Client: The target is a type II toxin-antitoxin system RelE/ParE family toxin from Rhizobiaceae.

Target sequence: MSAVLFHPRADGDQDEIYRWTVANWGEGKAAAYITGLHAHLERLAQLPGLWRPLSRRLTVLIETDEPIYVSRYRMHYVFFRRLHEGRLGVLRLIDVRRDMPRKLRRELIQMARDPLQ

Starting minibinder: DEEENDKALMALIDNYIFAIIEVDEDDEESIKEIVEEFADIVKNKLFPKLSKDIQKIAKEFLRKVEEKKDSGSGEELFEVFHEFMAKVDSKLFQ

Predicted starting complex, target first:
């Protein structure tokens, strides 16, 4: 049983990261980046006391009552929630260099409408 | 030491970037204030403690913030902040 689960959209985000990184840095560095991302997520799952919640203002804006958390692995934000049995559910992986406030709201709204199953 | 101070800089960057995430998208002044506050800390408290390579990156960041603080938009300062973060990350993870 994995401590970390990915929403289908987050799986797509990982595929995009891998493809972009291969195209720009080569397969070796792309594999290392994804491996490091997964190690970061496994460590994060073991340390729920370190989870940084998004403010209530943002969670109300996206019309969800469940806490949404944010972390950063290098050049990507990880947005995630708590799942049953203490597992970590990754909702999205978003490049830190994007126009964050406006784009983030759109992504969070989309994320809240696509629940993990 | 310098290496630990450089890593502490990344942790400080995290606190400030997560503060920006929480700002309303229309609140240009709050974004500018957050970036300028971070820049002041880098300039006045952290700079001599950082490694030479990170100091070089920080000097360019501070110069850009100074150029844009009066006339720049919050989005422009946000972009300057992210460029700084990306360069520090790249240097630390060579």
């Amino acid at each position: 049983m994995s401590a970390v689960l990915f929403h289908p959209r987050a799986d797509g985000d990982q595929d995009e990261i891998y493809r972009w990184t291969v195209a720009n840095w080569g397969e070796g560095k792309a594999a290392a980046y994804i491996t490091g991302l997964h190690a970061h997520l496994e460590r994060l799952a073991q340390l729920p006391g370190l989870w940084r919640p998004l403010s209530r203002r943002l969670t109300v804006l996206i019309e969800t009552d469940e806490p949404i958390y944010v972390s950063r692995y290098r050049m990507h934000y990880v947005f995630f929630r708590r799942l049953h049995e203490g597992r970590l559910g990754v909702l999205r992986l978003i490049d830190v260099r994007r126009d964050m406030p406006r784009k983030l709201r759109r992504e969070l709204i989309q994320m809240a409408r696509d629940p993990l199953q | 030491d310098e290496e630990e101070n450089d890593k502490a800089l990344m942790a400080l960057i995290d606190n400030y970037i997560f503060a920006i995430i929480e700002v309303d998208e229309d609140d240009e002044e709050s974004i500018k204030e957050i970036v300028e506050e971070f820049a002041d800390i880098v300039k006045n408290k952290l700079f001599p403690k950082l490694s030479k390579d990170i100091q070089k990156i920080a000097k360019e960041f501070l110069r850009k913030v100074e150029e844009k603080k009066d006339s720049g938009s919050g989005e422009e300062l946000f972009e300057v902040f992210h460029e700084f973060m990306a360069k520090v990350d790249s240097k630390l993870f060579q």

Consultant: Every structure and every effect on binding here is computed, not measured.

Client: The first round puts E22D/E83N/F93I into the binder. How does it fare?

Consultant: It comes out behind in the prediction, so the starting design stays. The binder's D22 keeps a hydrogen bond to the target's S55 side chain, but loses the one to its backbone. I93 lies against the target's R74, as F93 does, and position 83 makes no lasting contact either way. With the mutations made together, none can be singled out.

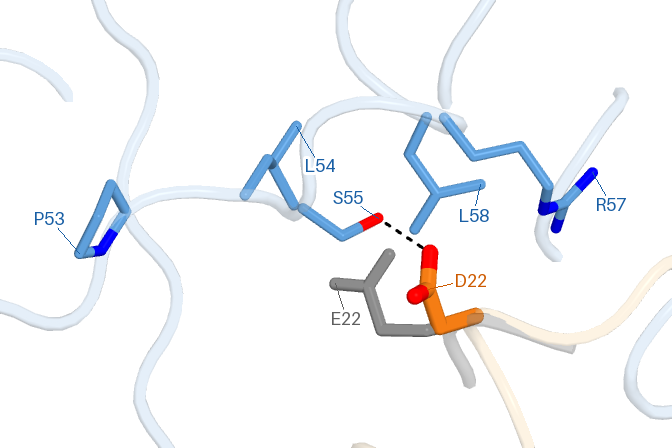
E22D beside the target's S55, R57 and L58, with the old side chain gray, the new one orange and target residues blue. Only one of the repeated predictions is pictured each time, with dashes for its possible hydrogen bonds; a bond that most other predictions lack is treated as absent in the text.

Client: What about F18I, in the binder's first helix?

Consultant: Predicted binding is reduced. The F18 ring rests against the target's R52, V70, S71 and Y77, whereas isoleucine reaches only R52 and V70, and the binder shifts. A short, branched side chain probably cannot cover this patch as a broad ring does.

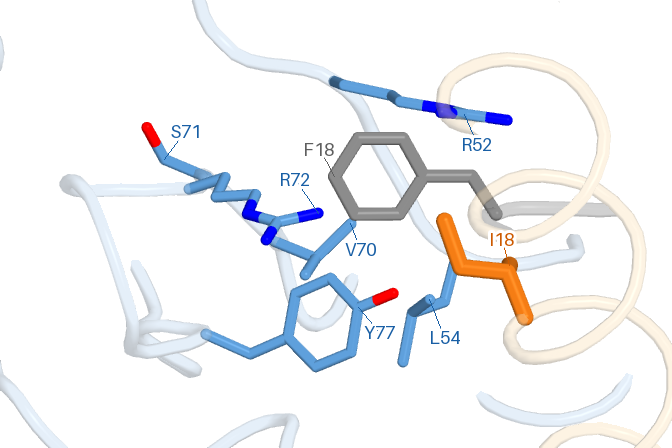
F18I with the target's R52, V70, S71 and Y77.

Client: And E22R/D24N/E83D?

Consultant: That ranks far worse, with no reliable placement of the binder. E22R replaces the hydrogen-bond partner of the target's S55 with a positive side chain, while D24N removes an acid that grazes the target's R57 and R105. Charge repulsion is plausible, though the mutations are not separated.

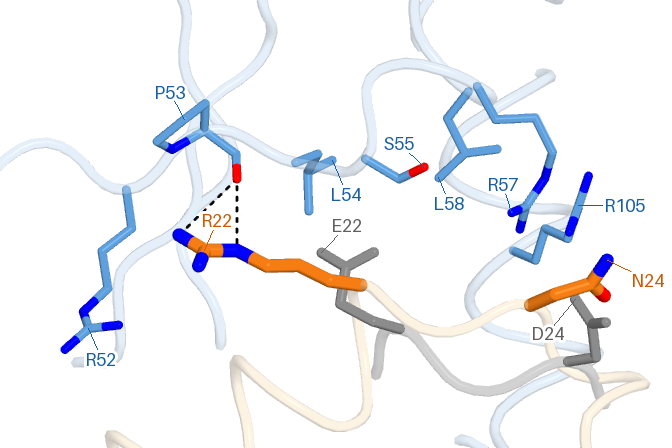
E22R and D24N near the target's S55, R57 and R105.

Client: How does N15Y/F18S/E22V do?

Consultant: It falls far behind in the prediction, and the binding position again becomes uncertain. The binder gives up the side chains that hydrogen-bond to the target's R52 and S55, along with the ring lying on V70 and Y77. Losing them all may be too much, but their shares are unknown.

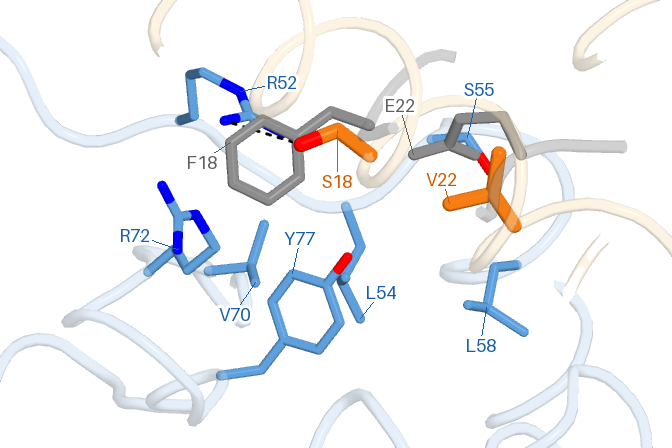
E22V and F18S beside the target's R52, S55, V70 and Y77.

Client: What does E22D do alone?

Consultant: Predicted binding is essentially unchanged, and E22 stays. The shorter acid loses the hydrogen bond to the target's S55 backbone but keeps the one to its side chain, and adds a salt bridge and a backbone hydrogen bond to R57. The trade appears even, which suggests that the first round's drop involves E83N, F93I or the combination.

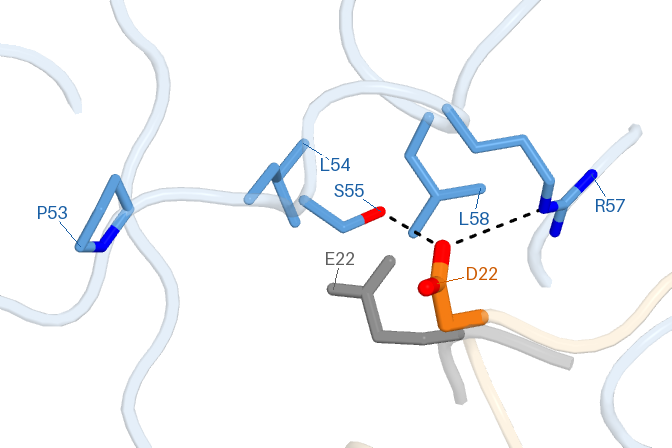
E22D with the target's S55 and R57.

Client: What happens with A86M, in the binder's fourth helix?

Consultant: It is computed to be strongly unfavorable, leaving no trustworthy arrangement of the complex. The binder's small A86 sits against the target's M75, and I infer that there is no room for a long methionine.

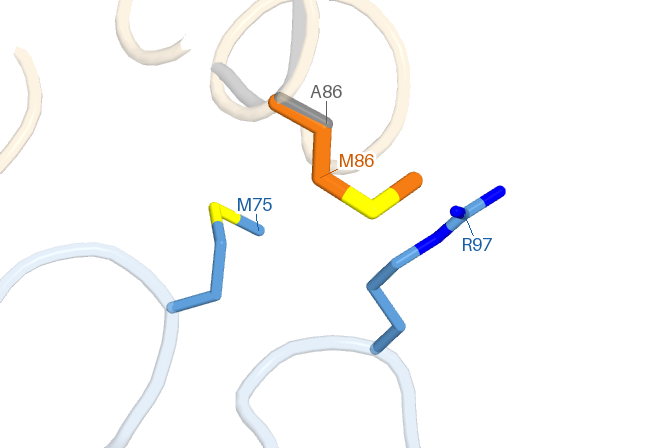
A86M, laid onto the earlier design's pose, near the target's M75 and R97.

Client: How about F18L?

Consultant: It ranks worse, so F18 remains. Leucine still meets the target's R52, V70 and Y77, but no longer S71. With isoleucine also behind, being hydrophobic seems insufficient here; the size and flat face of the ring probably matter.

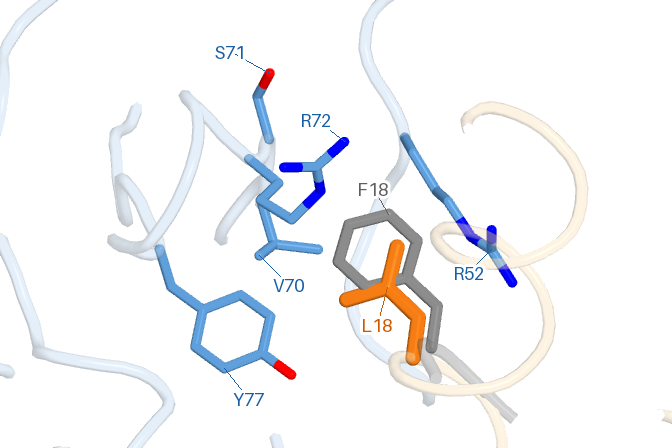
F18L among the target's R52, V70, S71 and Y77.

Client: What does H82Y bring?

Consultant: Predicted binding is improved, making this the best design so far. The binder's H82 hydrogen-bonds to the backbone of the target's V96 and lies against V96 and R97. Tyrosine gives up that bond but keeps both neighbors and also reaches the target's M75. Wider coverage by the larger ring may outweigh the lost bond, although contacts along the binder's first helix change too.

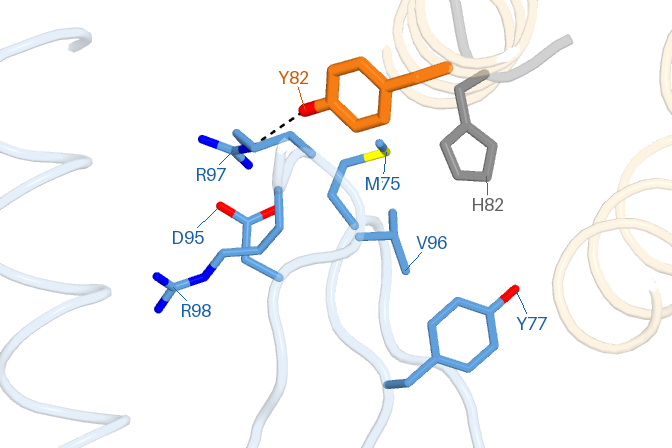
H82Y with the target's M75, V96 and R97.

Client: With Y82 in place, how does E22Y do?

Consultant: It comes out behind in the prediction and is dropped. Tyrosine lies along the target's S55 and L58 and hydrogen-bonds to the P53 backbone, but loses glutamate's hydrogen bond to S55. It also removes a negative charge near the target's R57, which the new contacts may not repay.

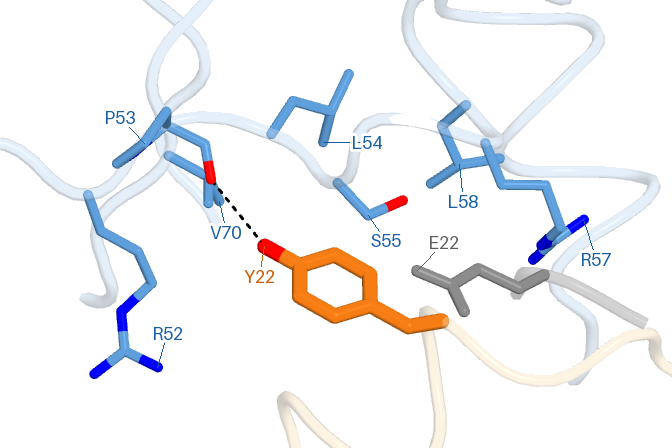
E22Y beside the target's P53, S55, R57 and L58.

Client: And E79D in the binder?

Consultant: It ranks better and joins H82Y in the best design so far. Neither acid has a persistent contact with the target. Elsewhere, the binder's F18 gains the target's S71 and R72, and its I21 gains Y77. Those same gains appear with the lower-ranked E22Y, so the contacts do not explain this result.

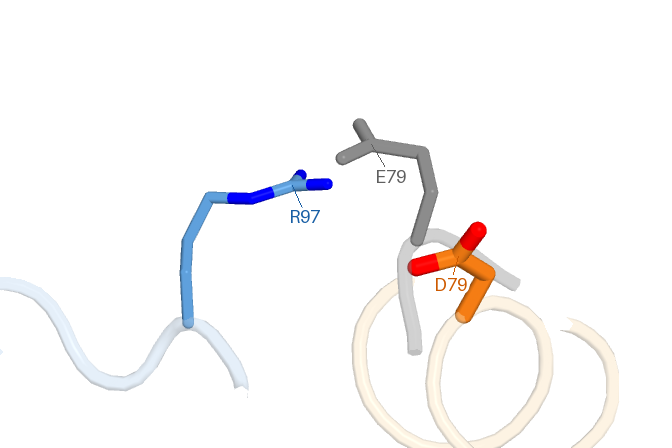
E79D with the target's R97.

Client: What comes of N15D?

Consultant: The mutation is computed to be unfavorable, so N15 stays. Asparagine hydrogen-bonds to the target's R52, while aspartate only brushes it, and the binder's F18 loses touch with the target's S71 and R72. An acid near an arginine looks attractive, but no salt bridge forms in this model.

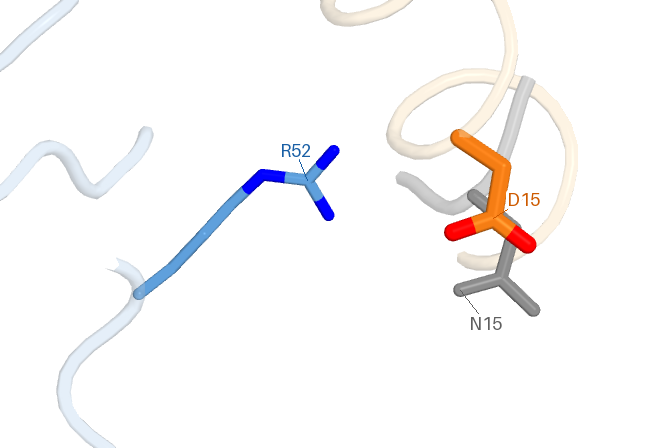
N15D near the target's R52.

Client: What about its neighbor, D14I?

Consultant: Predicted binding is sharply reduced, and the binder has no dependable position. Its D14 forms a salt bridge with the target's R72. Isoleucine can supply neither charge nor hydrogen bonds, so it probably leaves that arginine without an important partner.

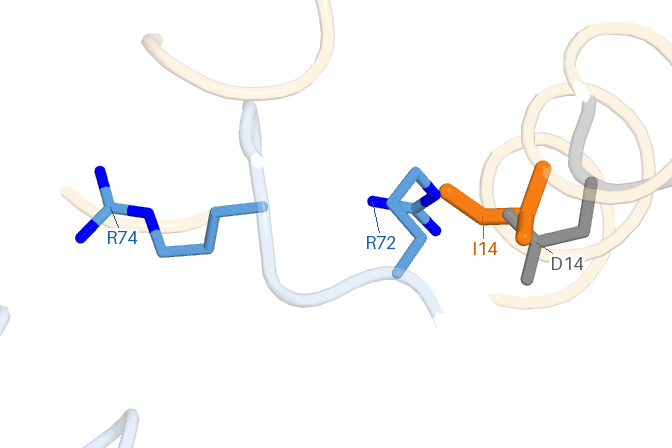
D14I, laid onto the earlier design's pose, near the target's R72 and R74.

Client: How does E22N compare?

Consultant: It ranks worse than the best design so far. Asparagine keeps the hydrogen bond to the target's S55 backbone, but loses the one to its side chain and the contacts with R57 and L58. Since the similarly sized aspartate holds level in the starting design, the missing charge is a likelier cause than the shorter reach.

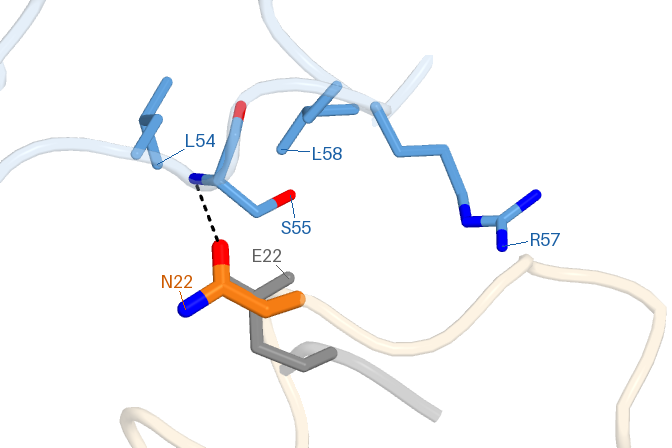
E22N beside the target's S55, R57 and L58.

Client: And Y82D?

Consultant: That lands far behind in the prediction. In place of a ring spanning the target's M75, V96 and R97, a small acid hardly reaches R97. The binder shifts, and its F18 loses the target's R52, S71 and R72. Even beside an arginine, this position seems to need a ring's bulk more than a negative charge.

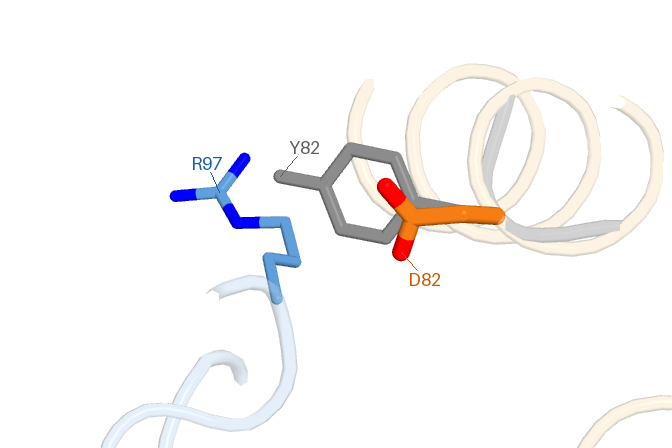
Y82D near the target's R97, with the old binder laid onto the new pose.

Client: What does I21K do?

Consultant: It is computed to be highly unfavorable. The binder's I21 nestles against the target's V70, Y77 and M100. Lysine loses V70, though it adds hydrogen bonds to the backbone of V96, R97 and R98. These probably cannot offset the cost of putting a positive charge in a hydrophobic spot flanked by arginines.

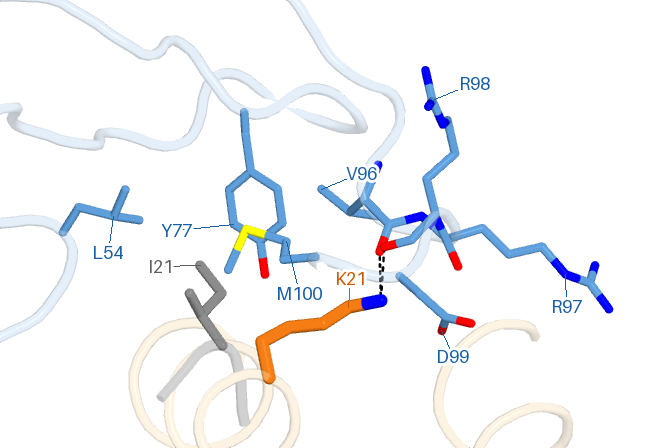
I21K with the target's Y77, V96, R97, R98 and M100.

Client: How does M10Q/I17L/I21L fare?

Consultant: It comes out ahead in the prediction and becomes the best design so far. The binder's Q10 hydrogen-bonds to the target's R72, which methionine only skims. L17 keeps the target's Y77 and adds V96, while L21 keeps V70 and Y77 and trades M100 for L104. Either the new polar contact or a better hydrophobic fit could be responsible, as no mutation is tried alone.

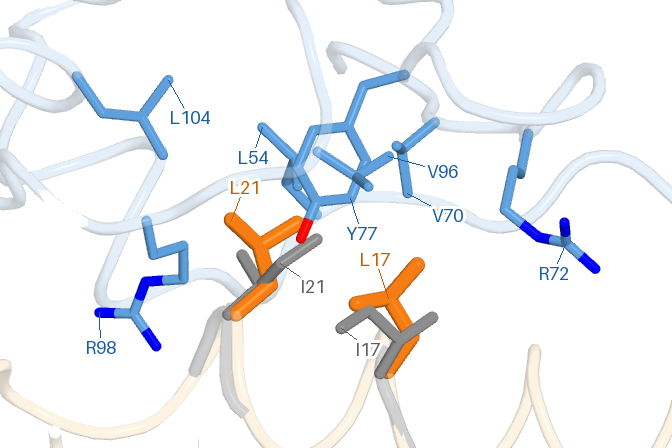
I21L and I17L among the target's V70, Y77, V96 and L104.

Client: What does N15D do on this background?

Consultant: Predicted binding is about the same, and N15 is kept. This time aspartate does form a salt bridge with the target's R52, replacing asparagine's hydrogen bond for no clear gain. Its earlier drop suggests that the effect depends on how the surrounding helix sits.

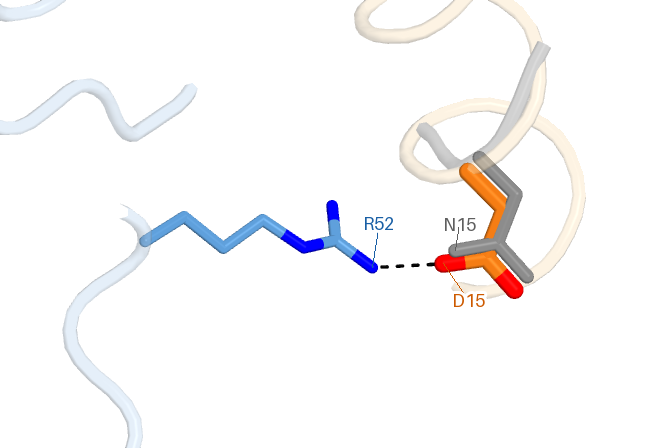
N15D with the target's R52.

Client: Which design is best overall?

Consultant: The one carrying M10Q/I17L/I21L/E79D/H82Y. It ranks far better than the start, and its interface is predicted with confidence.

Final sequence: DEEENDKALQALIDNYLFAILEVDEDDEESIKEIVEEFADIVKNKLFPKLSKDIQKIAKEFLRKVEEKKDSGSGEELFDVFYEFMAKVDSKLFQ

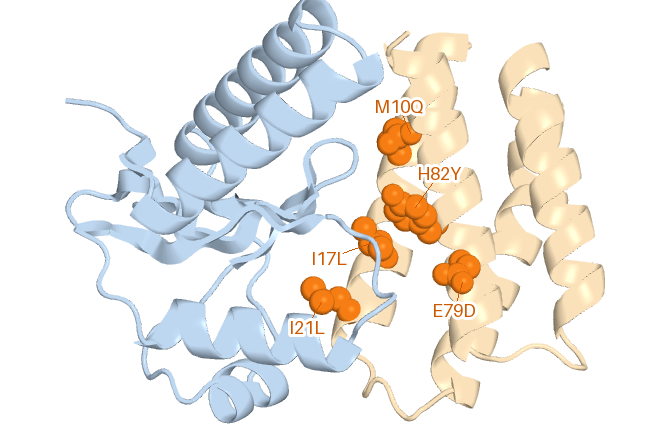
The whole final complex, with the target pale blue, the binder pale orange and the side chains that differ from the start as orange spheres.

Client: So what does this target want from a binder?

Consultant: The predictions favor a hydrophobic center edged with acidic and polar groups that meet the target's arginines. On the binder's first helix, that means an aromatic ring at 18, over the target's R52, V70 and Y77, and aliphatic side chains at 17 and 21, against Y77. The leucines there are supported only as a set with Q10.

Around them, the favored binder has D14 paired with the target's R72, N15 meeting R52, and glutamate or aspartate at 22, by S55 and R57. On its fourth helix, tyrosine at 82 covers the target's M75, V96 and R97, and 86 stays small. D79 is favored for unclear reasons. The binder's E25 and D89 form salt bridges with the target's R105 and R74, but are never varied.

The predictions argue against replacing the binder's ring at 18 with an aliphatic side chain, putting lysine at 21, adding bulk at 86, or removing the acid at 14 or 22. Nor do they reward every acid near an arginine: aspartate at 15 is at best neutral, and at 82 it ranks far below the ring.